Changing a minibinder against a bacterial DUF2442 domain-containing protein

The target was a bacterial DUF2442 domain-containing protein, or possibly one domain of it: MSISPEPVAVRFDEDSFWVDLEDGRNLGIPLAWFPRLLHATPAQREAVSLSRAGLHWEEIDEDISIAGLIAGRGDQTRNRKKAA

The starting design was a 68-residue minibinder: PILVVEDKDVSKQGNNWIIRTDRPFSEGDIITLIVRLPDGSTRTVTARVYDYDEKPKRLFVEVLSENN

All structures, and every gain, loss or tie in binding, were computed rather than measured.

1. The first variant made two changes to the starting design, R20N and E27T. On the binder's third strand, R20 formed salt bridges with target D61 and D63, while loop residue E27 only grazed target M1 and S2. Predicted binding became far worse, and the starting design remained the running best. The variant could not be placed reliably on the target. A likely cause was that short, neutral asparagine could not replace arginine between two acidic side chains.

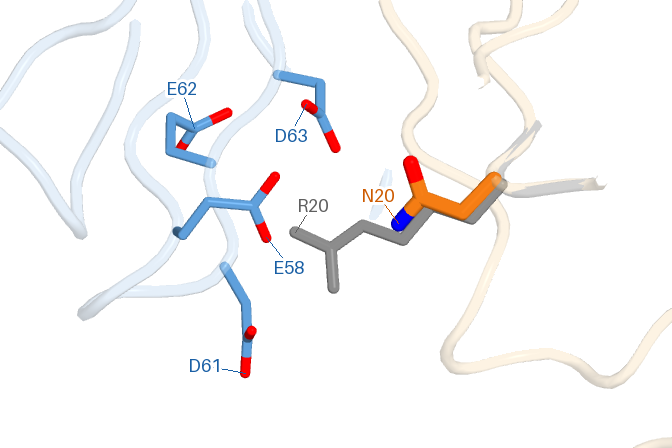
R20N laid onto the earlier design's pose, with the old side chain gray, the new one orange, and target E58, D61, E62 and D63 blue. In every panel, a dashed line is a polar contact in that particular model; the description keeps to bonds found in a majority of the models.

2. Y52L and D53I altered neighbors on the binder's fifth strand. Y52 had brushed target R52, and D53 had hydrogen-bonded to target S51. This variant was predicted to bind about as well as the running best and was not kept. L52 made a backbone hydrogen bond to target R52, and I53 rested against target S51 and H56, while binder R58 lost its contact with that histidine. The gains and losses may have canceled out.

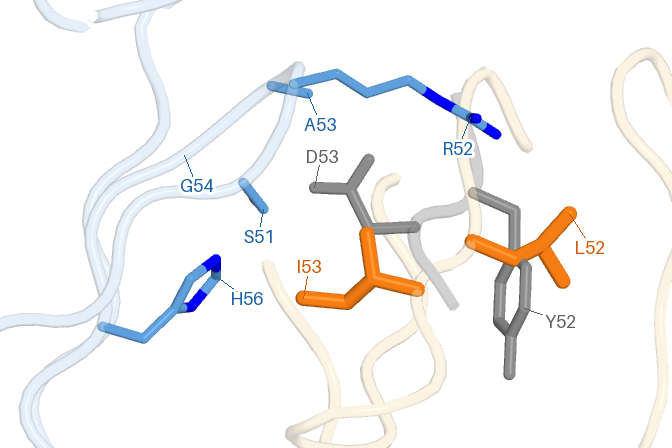
D53I and Y52L beside target S51, R52, A53, G54 and H56.

3. Next came D51L on the fifth strand and F60L on the sixth. D51 had formed a salt bridge with target R52 and touched A53, while F60 lay across target A53, G54, H56 and S65. Predicted binding hardly moved, so the running best stood. L51 packed against target R52 and A53, and L60 reached only A53. Apparently neither the salt bridge nor the ring was essential, although one change could have offset the other.

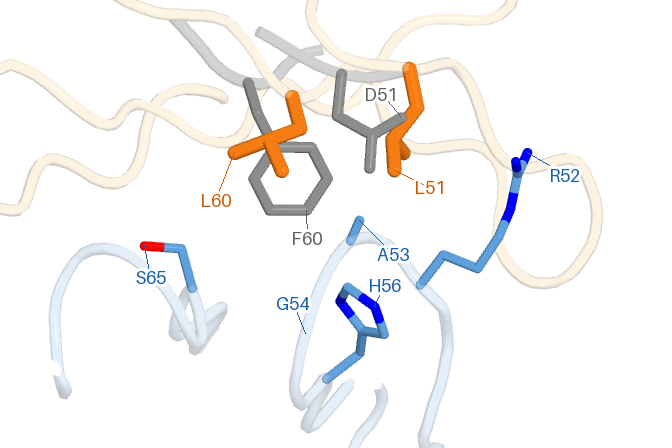
F60L and D51L with target R52, A53, G54, H56 and S65.

4. K12F and Q13N changed the second strand. K12 had scarcely reached target D75, whereas Q13 nestled among target F34, I64, S65, G68 and G74 and hydrogen-bonded to the S65 backbone. The pair was predicted to bind worse and was dropped. No dependable model of the complex emerged. Asparagine keeps glutamine's amide but is one carbon shorter, so it may have fallen short of the target backbone, though K12F could also have contributed.

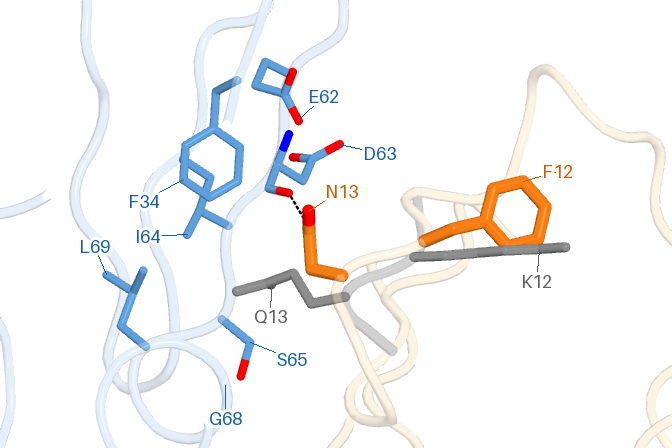
Q13N and K12F near target F34, I64, S65 and G68.

5. R20E replaced the arginine that bridged target D61 and D63, and E27Q replaced the loop glutamate at the fringe of target M1 and S2. The prediction was for much worse binding than the running best, and neither change was retained. The variant's position on the target was uncertain, but glutamate would have brought a negative charge toward two aspartates, plausibly turning attraction into repulsion.

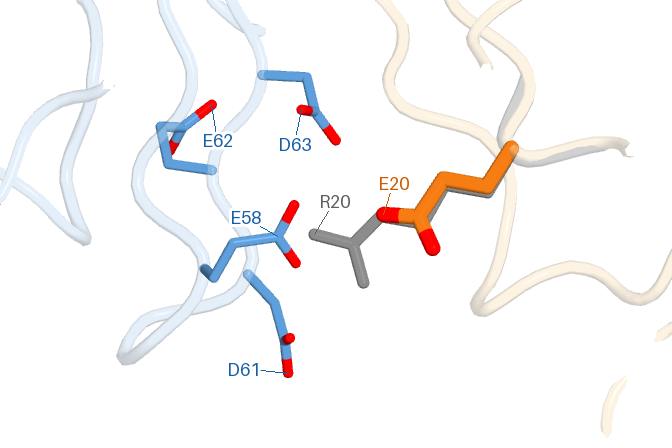
R20E laid onto the earlier design's pose, with target E58, D61, E62 and D63.

6. K12R exchanged one positive side chain for another on the second strand, where lysine had lightly touched target D75. Binding was predicted to stay about the same, and lysine was kept. R12 formed hydrogen bonds involving the backbone with target Q76 and T77. Backbone bonds need no particular side chain, which may be why arginine offered no advantage.

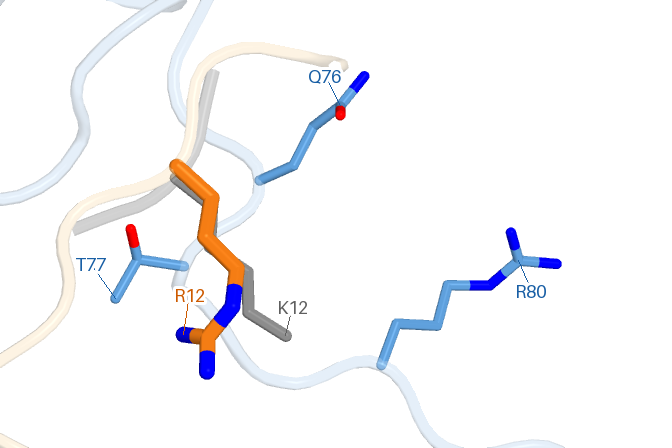
K12R alongside target Q76, T77 and R80.

7. L37Q put a polar side chain on the fourth strand, in place of a leucine that had no lasting contact with the target. The variant roughly tied the running best in predicted binding and was set aside. Q37 made no steady contact either, suggesting that this position had little to do with the interface.

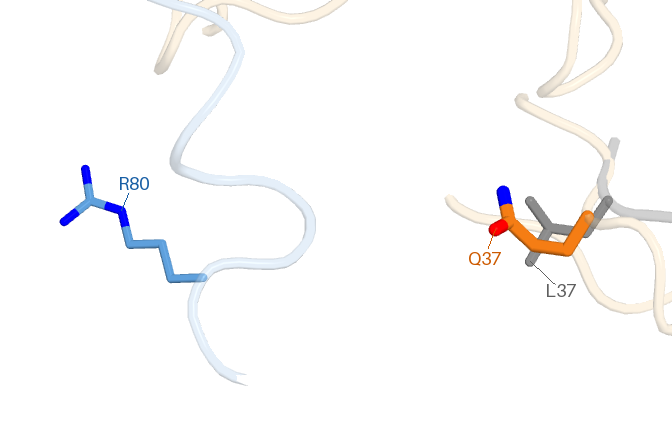
L37Q shown with target R80.

8. V10Y and Q13D both fell on the second strand. V10 had no regular partner on the target, while Q13 filled the site around target F34, I64 and G68 and bonded to the S65 backbone. Far worse binding was predicted, leaving the running best in place. There was no trustworthy pose to inspect. Aspartate is shorter than glutamine and lacks its hydrogen-bond donor, which could explain a loss, but the bulky tyrosine might have added to it.

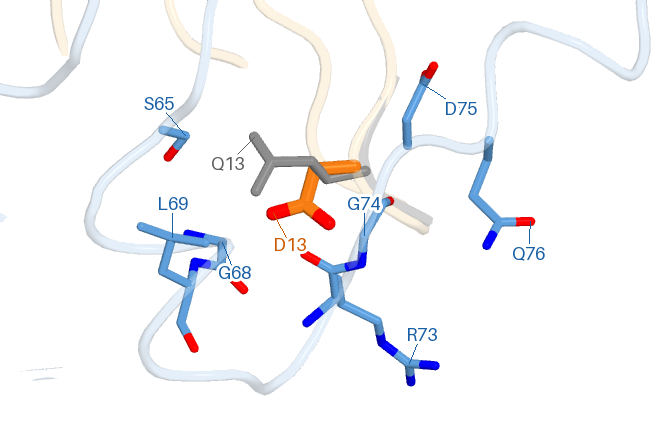
Q13D laid onto the earlier design's pose, near target S65, G68, R73 and G74.

9. D51H replaced the fifth-strand aspartate that paired with target R52 and touched A53. This variant was predicted to bind far better and became the running best. H51 packed against target I3 as well as R52 and A53. Nearby, binder Y50 gained contact with target M1, and binder D53 met target R52 and hydrogen-bonded to its backbone. Since leucine had also removed the charge in variant 3, with no net benefit, the gain probably came from how the histidine ring fitted and reached the target's N-terminus.

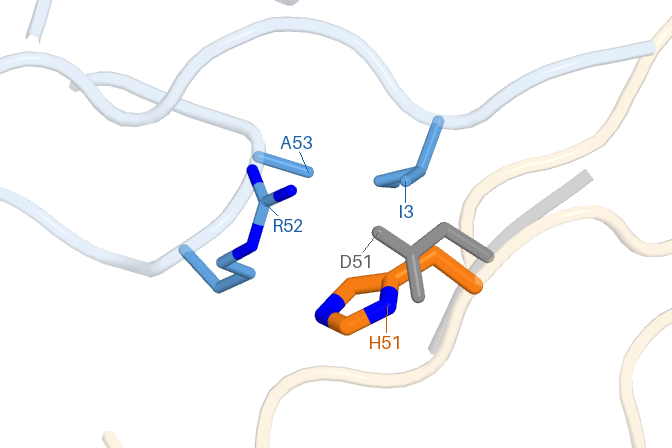
D51H next to target I3, R52 and A53.

10. With H51 in place, R20E was combined with F60L. R20 still bridged target D61 and D63, and F60 covered target A53, G54 and S65. Predicted binding fell sharply, and both changes were discarded. The complex could not be modeled with confidence. Charge reversal was the likelier cause, because F60L had been tolerated in variant 3 and every variant lacking R20 had fared badly.

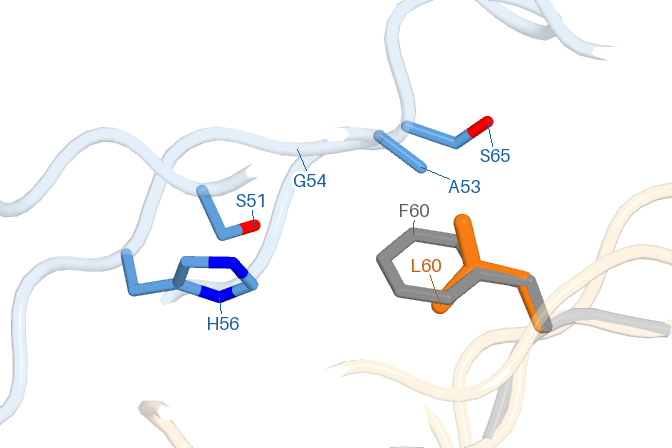
F60L laid onto the earlier design's pose, with target S51, A53, G54, H56 and S65.

11. Q13D was then made alone. In the running best, Q13 touched target F34, I64, S65, G68 and R73 and hydrogen-bonded to the backbones of S65 and R73. The variant was predicted to bind worse, so glutamine stayed. D13 only skimmed target G68 and L69, and both hydrogen bonds were gone. This tied the loss to position 13, where the site appeared to need glutamine's reach and neutral amide.

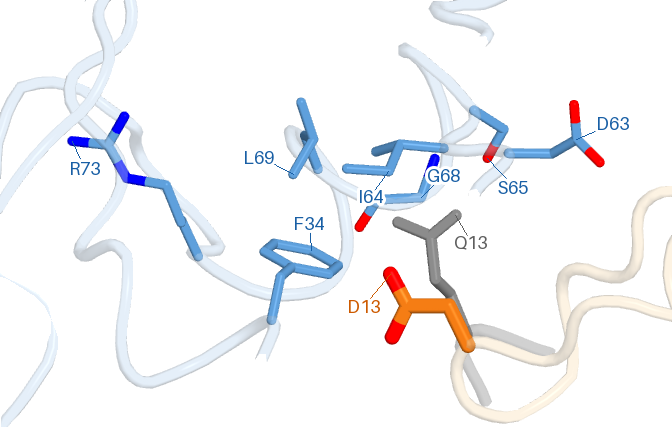
Q13D among target F34, I64, S65, G68, L69 and R73.

12. K8Y and F60Y introduced two tyrosines. K8 sat in a loop without consistent target contact, and F60 lay against target A53, G54 and S65. Together they gave better predicted binding, and both joined the running best. Y8 leaned on target R80, K81 and K82. Y60 still covered target A53 and G54, and it added hydrogen bonds to S51, H56 and the G54 backbone. Its hydroxyl seemed well suited to the polar rim of that patch, although either tyrosine could have supplied the gain.

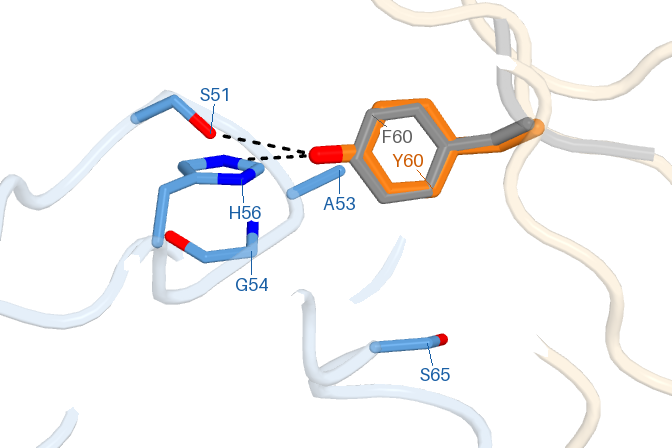
F60Y with target S51, A53, G54, H56 and S65.

13. S11T added a methyl group to a second-strand serine that hydrogen-bonded to target R80. It made no real difference to predicted binding and was not carried forward. T11 lost that bond and had only glancing contact with target D63 and T77, so the bond to R80 was probably worth little.

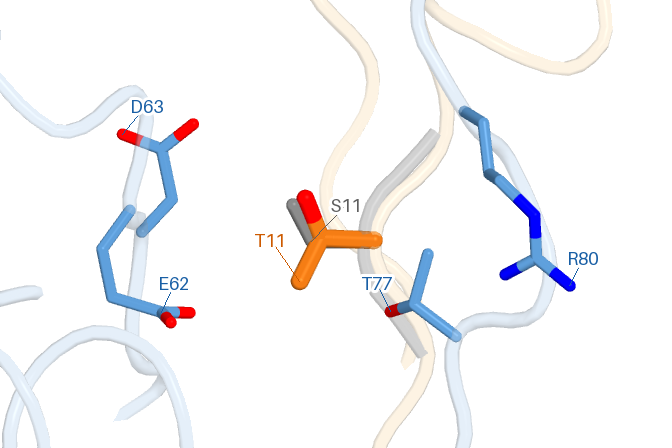
S11T near target E62, D63, T77 and R80.

14. S11Q and K12Y enlarged two adjacent side chains on that strand. S11 had bonded to target R80, while K12 had touched target Q76 and made backbone hydrogen bonds with Q76 and T77. Binding was predicted to be worse, and the running best was unchanged. Q11 reached the target's D61 backbone and D63, and Y12 kept the Q76 bond while resting on T77. Elsewhere, binder Q13 lost contact with target I64, and binder D7 and N16 lost hydrogen bonds to target N79 and S65, respectively. The added bulk may have unsettled these contacts.

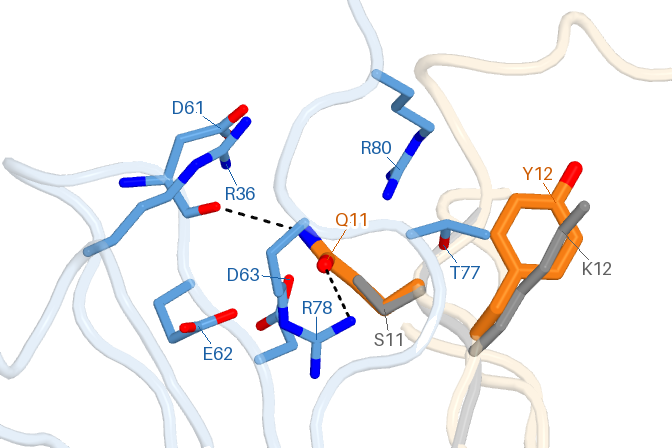
K12Y and S11Q with target D61, D63, T77 and R80.

15. Q13G removed the side chain that lay among target F34, I64 and G68 and bonded to the S65 and R73 backbones. The result was worse predicted binding, and the change was rejected. G13 made only faint contact with target Q76, and binder K12 lost its hold on target Q76 and T77. Beyond filling its own site, glutamine may have helped hold this target loop against the binder's strand.

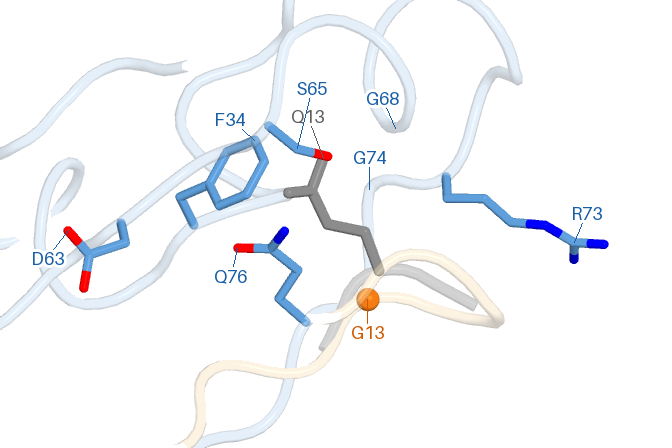
Q13G beside target F34, S65, G68, R73 and Q76.

16. R48H changed a fifth-strand residue with no stable target contact, and P56F changed a loop proline that touched only target H56. The variant was predicted to bind better and took over as the running best. H48 met target M1, and F56 spread across target S49, L50, S51 and H56, although binder D53 lost its hydrogen bond to S51. Broader coverage by the phenyl ring was a plausible reason, but its effect could not be separated from that of H48.

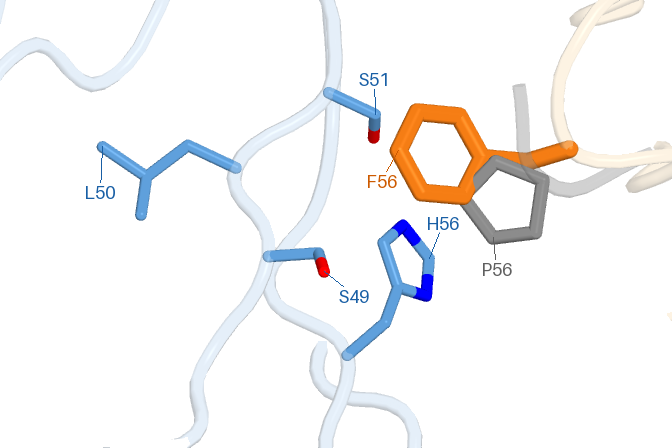
P56F against target S49, L50, S51 and H56.

17. Y8F took the hydroxyl off the loop tyrosine, which by then rested on target K82. Predicted binding was essentially level with the running best, so tyrosine remained. F8 merely brushed target R80. Neither the hydroxyl nor the K82 contact seemed to matter much, hinting that F60Y had been the more useful half of variant 12.

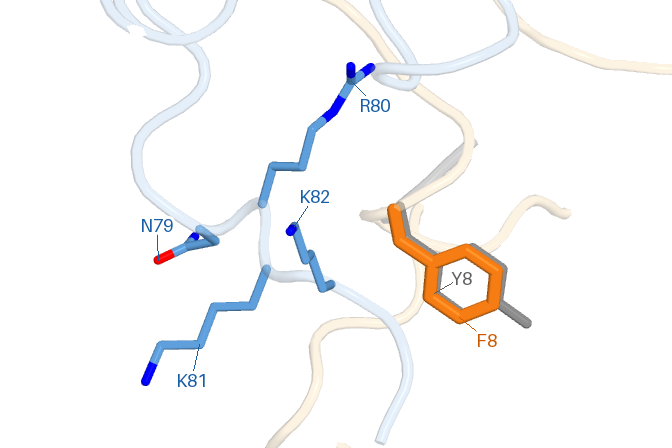
Y8F near target N79, R80, K81 and K82.

The overall best was variant 16, which carried K8Y, R48H, D51H, P56F and F60Y. Its interface was modeled with confidence, and it was predicted to bind far better than the starting design.

Its sequence was: PILVVEDYDVSKQGNNWIIRTDRPFSEGDIITLIVRLPDGSTRTVTAHVYHYDEKFKRLYVEVLSENN

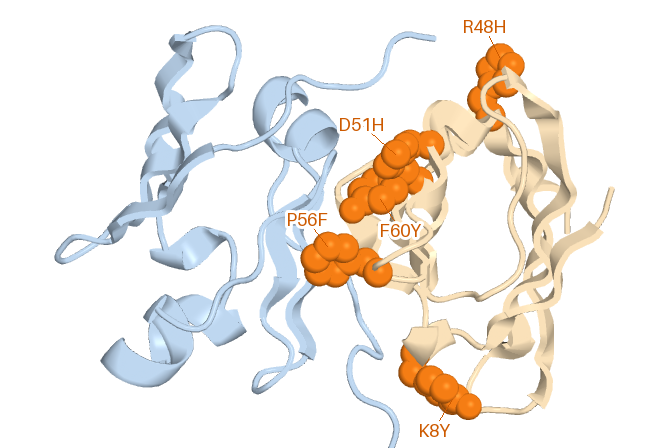
The whole final complex, with the target pale blue, the binder pale orange and side chains that differ from the start as orange spheres.

For this target, the predictions favored keeping two binder anchors. One was glutamine at 13, long enough to pack near target F34 and I64 and bond to the S65 and R73 backbones. The other was arginine at 20, facing target D61 and D63, although it was never changed alone. Binder I18 and Y50 also lined the interface but went untested.

The predicted gains came with ring side chains. Histidine at 51, against target I3, R52 and A53, had the clearest support. Tyrosine at 60, bonding to target S51 and H56, and phenylalanine at 56, covering target S49 to S51, were each favored as part of a pair of changes. Positions 8 and 37 seemed less demanding, and conservative changes at 11 and 12 were tolerated. The predictions argued against enlarging 11 and 12 together, shortening the side chain at 13, or placing a neutral or acidic residue at 20.